The binder covered a largely hydrophobic stretch of strands on a PqqD family protein from unclassified Anderseniella, along with an acidic rim and a neighbouring helical face. It was a 122-residue nanobody, numbered here sequentially along its chain. All structures and outcomes were computed, and no affinity was measured.

Target: MSQQNIKSDSILIRTSQLPAAELGPDDTVLLDAERGVYYGLEGPARQIWEKLGEETTLDDICNSLIKEYDVERAQCESDTRAFLGELIENGLVKVR

Starting nanobody: QVQLVESGGGLVQAGGSLRLSCAASGRTFSDYAMGWFRQAPGKERDIVAAIGRSGGSTYYADSVKGRFTISRDNAKNTVYLQMNSLKPEDTAVYYCNAFKMSKYSLGEEISWGQGTQVTVSS

Changes always refer to the nanobody, whose CDR2 (here positions 50–59) lay over target A21 and L23. Its CDR3 (here 98–110) ran along target Y38–E42 and reached the helices, while framework F37, I47 and W112 met target L31 and Y38.

## Candidate 1

In G52F/F99I/S105Y, F99 had rested on target V29 and Y38, while G52 only grazed target L23 and S105 the area around target F83. The predicted effect on binding was strongly unfavorable. No reliable pose emerged. Losing the flat ring at 99, or crowding from two new rings, may have been responsible.

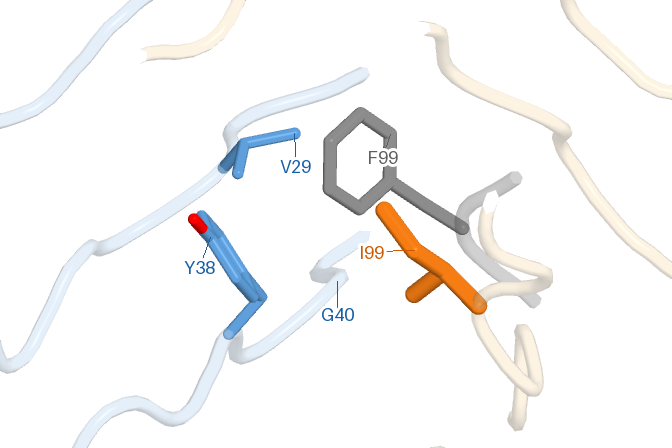
F99I beside target V29, Y38 and G40, with the old side chain gray, the new one orange and target residues blue. In every panel, a dashed line is a polar contact in that particular model; the discussion ignores those that don't recur across predictions.

## Candidate 2

R53Y/F99Q/S105G replaced the same F99 and S105, plus an arginine that formed salt bridges with target D27 and E42. The modelled interface was plausibly far less stable, and the nanobody could not be placed confidently. Tyrosine cannot supply arginine's charge, and polar glutamine probably suited the hydrophobic patch poorly.

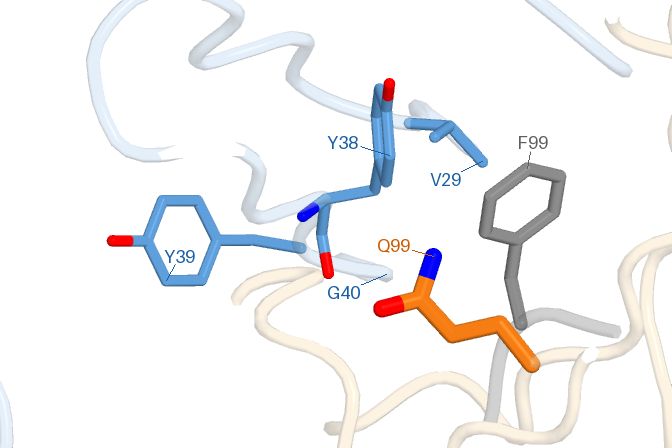
F99Q near target V29 and Y38–G40, with the variant laid onto the earlier pose.

## Candidate 3

G52L/M101R/E109F altered M101, which lay across target D27, V29 and G40–E42, and two marginal contacts, G52 and E109. Relative to the running best, it greatly weakened the predicted association. L52 reached target L23 and F109 target V37. R101 paired with target D27 but left V29 and L31's neighbouring patch less covered and lost L41, while binder R53 lost both salt bridges. The two arginines may have competed for one acidic rim.

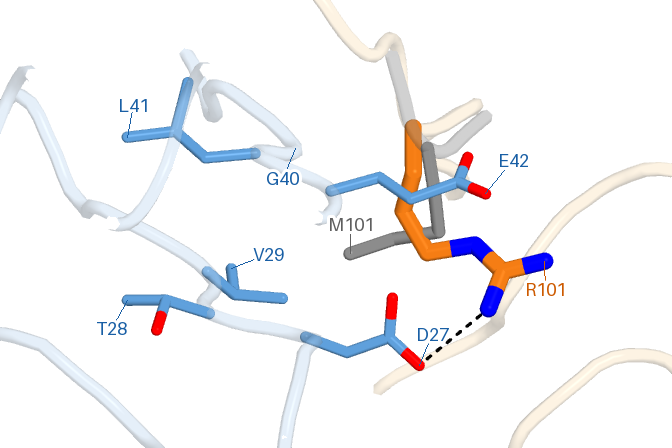
M101R among target D27–V29 and G40–E42.

## Candidate 4

I51L/G52S/Y104P changed two residues skirting target L23 and a tyrosine set against target P44, I48, D79 and T80. The computed call was strongly unfavorable, with no dependable pose. Proline may have distorted CDR3 as well as removing the ring's contacts.

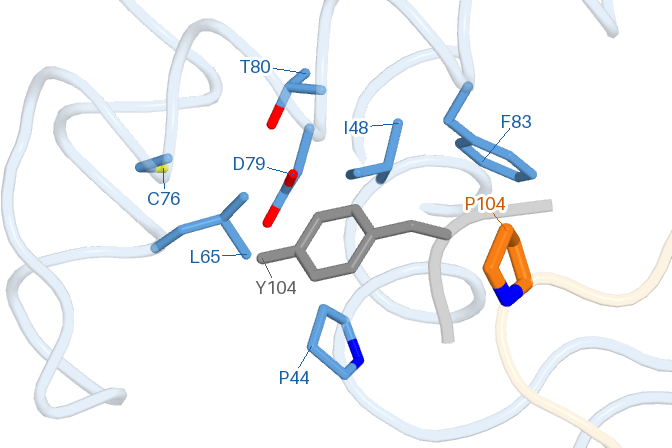
Y104P near target P44, I48, D79 and T80.

## Candidate 5

S105V/G107P/E108Q changed three little-engaged residues: S105 near target F83, G107 near target Y38–G40, and E108 without any steady contact. The predicted interface was plausibly more stable, and this became the running best.

The pose shifted. V105 nestled against target Y39, F83, E86, L87 and N90, where binder L106 had been, and made a backbone hydrogen bond to E86. P107 met target V37 and Y39, and Q108 hydrogen-bonded with target Y38, including backbone to backbone. Binder K100 also bonded to Y38, F37 moved from Y38 to target L31, F99 added L31, and K103 left target P44 and A45. A stiffer loop pairing with the target strand could explain the gain, though no change was tested alone.

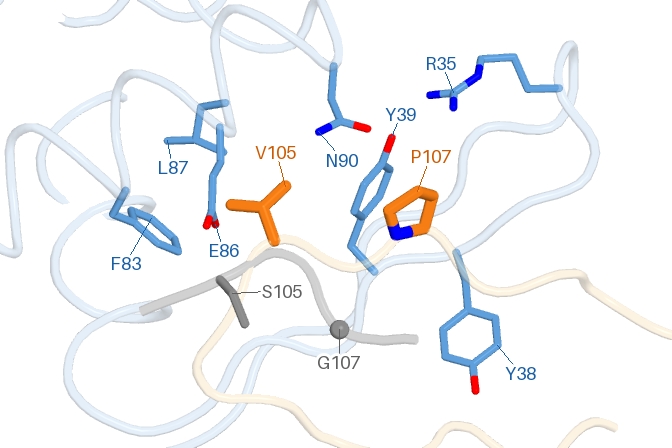
S105V and G107P near target Y38, Y39, F83, E86, L87 and N90.

## Candidate 6

In G52A/F99M/P107H, G52 had skimmed target L23, F99 had covered target V29, L31 and Y38, and P107 had leaned on target V37 and Y39. The modelled association weakened sharply. A52 added nothing, M99 lost L31 and H107 hardly engaged. Binder V105 lost target Y39, L87 and its bond to E86, suggesting that proline had helped seat the loop.

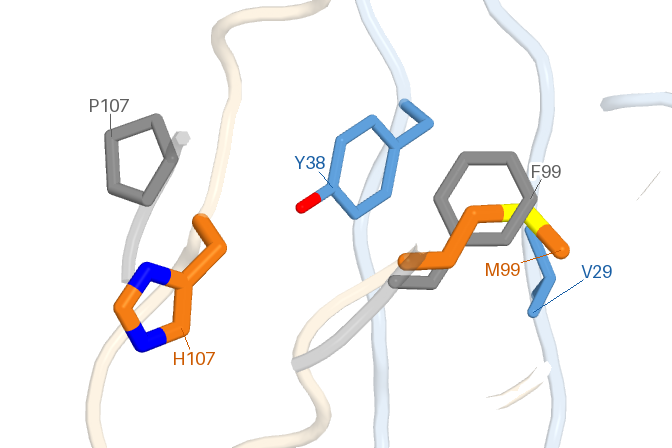
P107H and F99M with target V29 and Y38, the old binder laid onto the new pose.

## Candidate 7

S57V/T58H/F99Y changed S57, which contacted target L23, T58 on the fringe of target E22 and L23, and F99 on its hydrophobic patch. The prediction was strongly unfavorable, and no trustworthy pose was found. Burying a tyrosine hydroxyl may have been costly, but the CDR2 changes could also have been responsible.

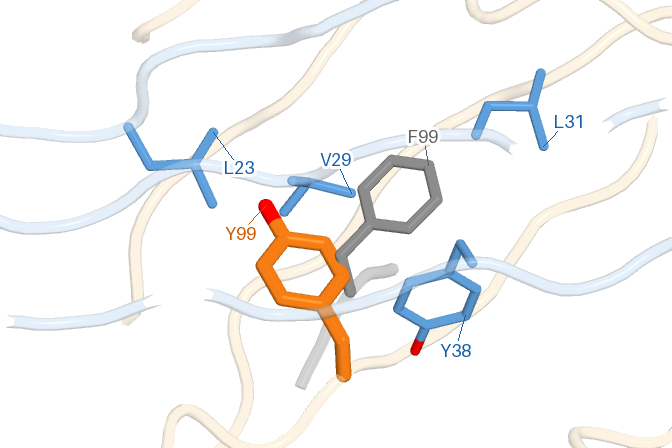
F99Y among target L23, V29, L31 and Y38.

## Candidate 8

In A50P/S57N/I110L, A50 and S57 had both touched target L23, while I110 lay along target G36–Y38 with a backbone hydrogen bond to G36. The computed interface was plausibly much less stable. The pose moved: P50 added target V29, but N57 drew back and L110 kept no steady contact. Binder F37 and F99 lost target L31, and K100 lost its bond to Y38. Proline may have disturbed the CDR2 strand and displaced the nanobody.

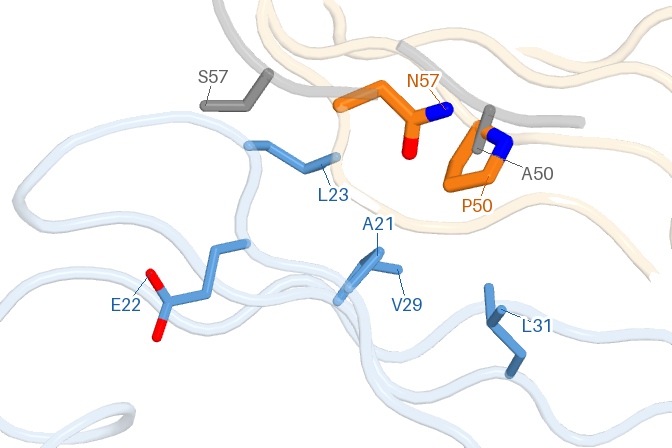
A50P and S57N near target A21–L23, V29 and L31, the old binder laid onto the new pose.

## Candidate 9

F99L/K100R/I110V involved F99 on target V29, L31 and Y38, K100 with its backbone bond to Y38, and I110 along target G36–Y38. It weakened the predicted association. The backbone bonds survived, but L99 lost L31 and V110 fitted less closely against G36. The smaller side chains probably left this surface underfilled.

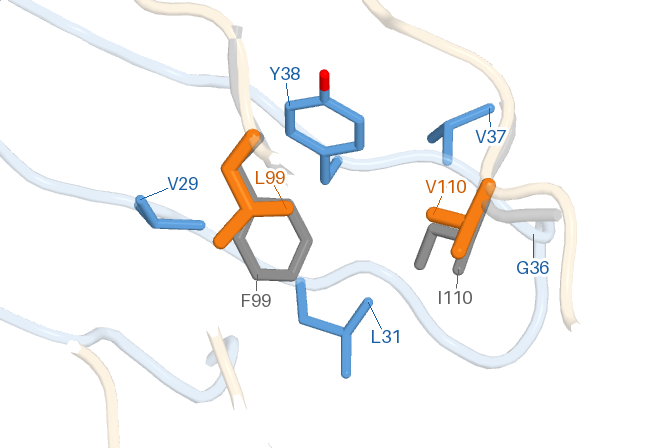
I110V and F99L over target V29, L31 and G36–Y38.

## Candidate 10

A50T/S57R/S102N replaced two small residues on target L23 and a serine whose backbone paired with target G40 and E42. The predicted effect was unfavorable. T50 added target A21, R57 added target G24, and N102 kept the pairing, so the contacts did not explain the decline.

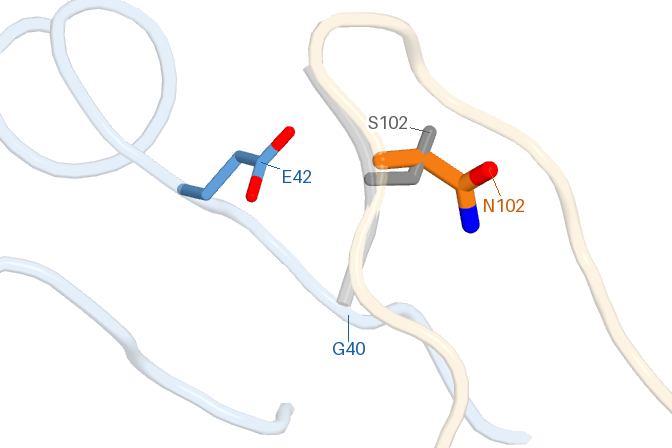
S102N beside target G40 and E42.

## Candidate 11

G52Y/S57M/T58K changed three residues around target L23, of which only S57 made firm contact. The modelled interface was plausibly far less stable. Y52 reached L23 and hydrogen-bonded to target D27, M57 added target G24, and K58 had no lasting contact. Binder R53 lost its salt bridge to D27 and F99 lost target L31. As with the earlier leucine, bulk at 52 may have displaced the arginine.

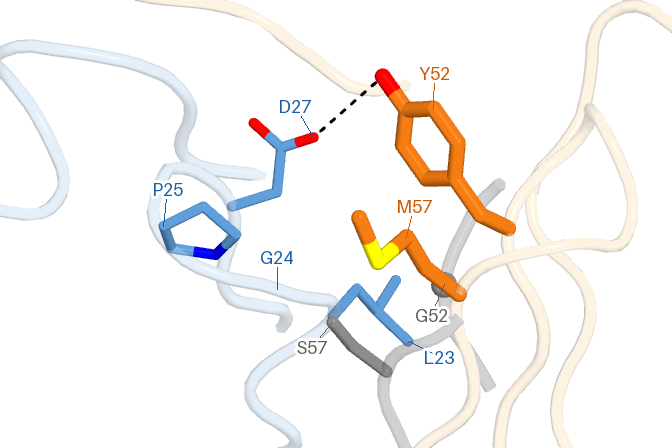
S57M and G52Y near target L23–P25 and D27.

## Candidate 12

In Y104S/L106V/I110F, Y104 and L106 had by now only glancing contacts, near target F83 and Y39 respectively, while I110 lay along target G36–Y38. The changes strengthened the predicted association, making this the running best.

S104 and V106 stayed peripheral. F110 gave up the backbone bond to G36 but covered G36–Y38 and extended to target L31, which binder F99 released. Binder A98 gained a backbone bond to target Y38, while Q108 lost one of its bonds there. Fuller coverage by the ring was a likely contributor, though trimming two underused side chains may also have helped.

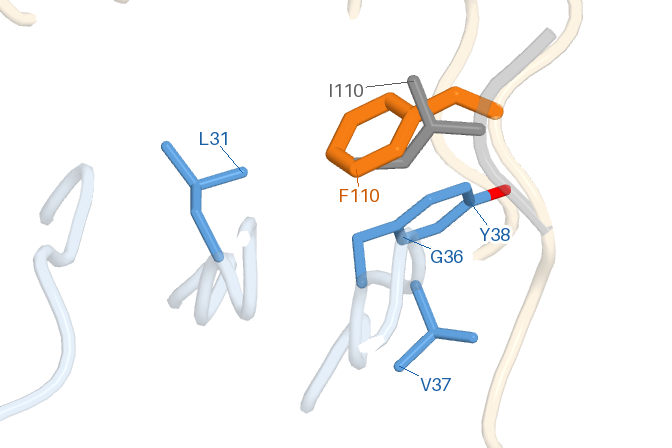
I110F against target L31 and G36–Y38.

## Candidate 13

F99L/S104Q/F110L replaced F99 on target V29 and Y38, the peripheral S104, and F110 on target L31 and G36–Y38. The computed call was unfavorable. L99 kept both partners and Q104 remained marginal. L110 restored the backbone bond to G36 but lay only against Y38, and binder A98 lost its bond. This suggested that coverage at 110 mattered more than the G36 bond.

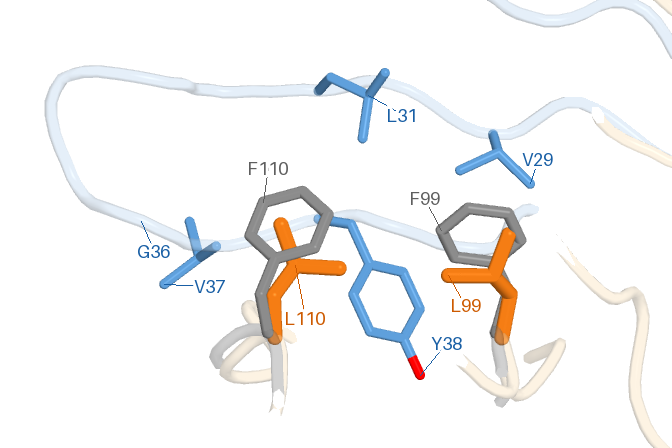
F110L and F99L over target V29, L31 and G36–Y38.

## Candidate 14

R53Y/F99G/V106A removed the arginine bridging target D27 and E42, the ring on target V29 and Y38, and a valine just brushing target Y38 and Y39. The predicted interface was plausibly far less stable, with no credible pose. Losing charged and hydrophobic anchors together was the likely cause.

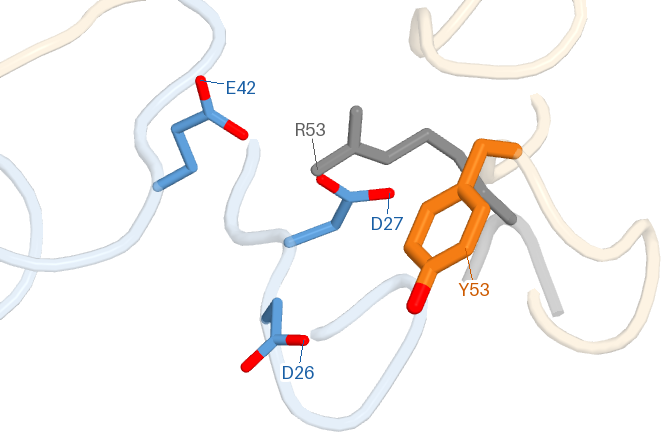
R53Y near target D26, D27 and E42.

## Candidate 15

In G52S/Y59Q/E109L, Y59 had rested on target A21, while G52 and E109 lay loosely by target L23 and G36–Y38 respectively. The modelled association was essentially unaltered, and the running best was kept. Q59 retained A21 and hydrogen-bonded to the backbone of target A20 and E22, perhaps offsetting the lost ring. S52 and L109 stayed marginal, while binder R53 added a backbone bond to target D27 and F99 regained target L31.

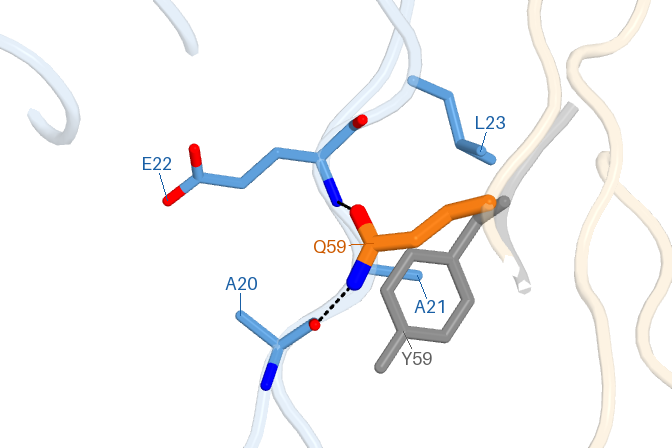
Y59Q beside target A20–L23.

## Candidate 16

F99M/S102A/P107S changed F99 on target V29 and Y38, S102 paired with target G40 and E42, and P107 on target V37 and Y39. The prediction was strongly unfavorable. A102 kept its pairing, but M99 lost V29, and S107 lost V37 despite a new backbone bond to target E86. Binder M101 also lost target L41, and A98 its bond to Y38. Flexible replacements for two rings probably loosened the fit.

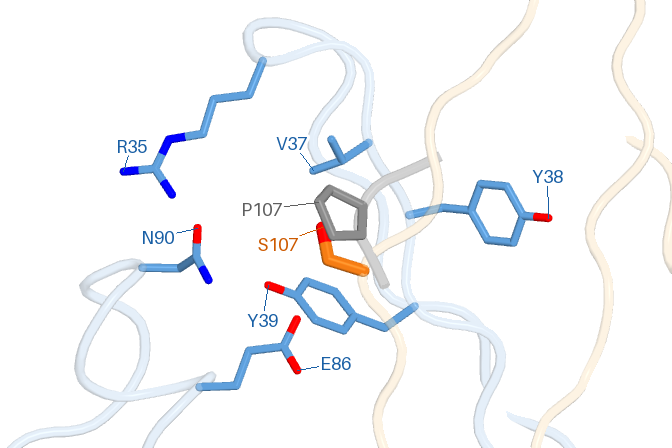
P107S near target V37–Y39, E86 and N90.

## What the predictions favored

The best design overall was candidate 12, carrying Y104S/S105V/L106V/G107P/E108Q/I110F. Its interface was modelled with confidence, and its predicted binding was far better than that of the starting nanobody.

Final nanobody: QVQLVESGGGLVQAGGSLRLSCAASGRTFSDYAMGWFRQAPGKERDIVAAIGRSGGSTYYADSVKGRFTISRDNAKNTVYLQMNSLKPEDTAVYYCNAFKMSKSVVPQEFSWGQGTQVTVSS

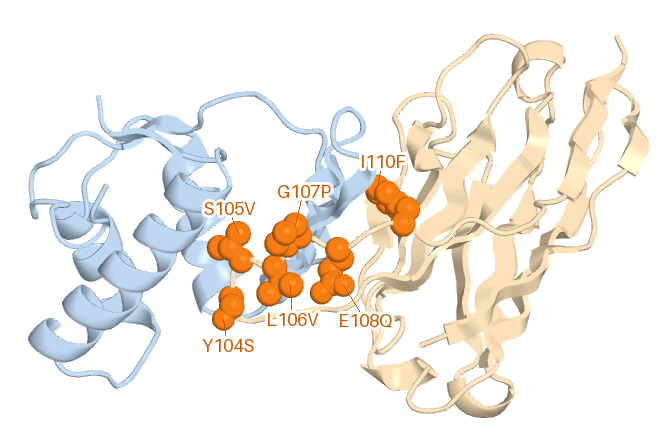
The whole final complex, with the target pale blue, the binder pale orange and side chains that differ from the start as orange spheres.

Because changes came in groups, individual preferences remained inferences. The predictions favored a CDR3 that hydrogen-bonded along target Y38, G40 and E42 through binder positions 98, 100, 102 and 108. Around that backbone they favored phenylalanines at 99 and 110 over target V29, L31 and Y38, methionine at 101 across V29 and L41, a compact valine at 105 against F83 and L87, and proline at 107 on V37 and Y39. In CDR2, they favored arginine at 53 for target D27 and E42, with small residues at 50, 52 and 57 around L23. Positions 59 and 109 appeared tolerant, and 104 and 106 needed no bulk in the final pose.

The changes to avoid were bulk at 52, a second arginine at 101, smaller side chains at 110 and the loss of R53 or P107. Every candidate that replaced F99 was predicted to bind worse.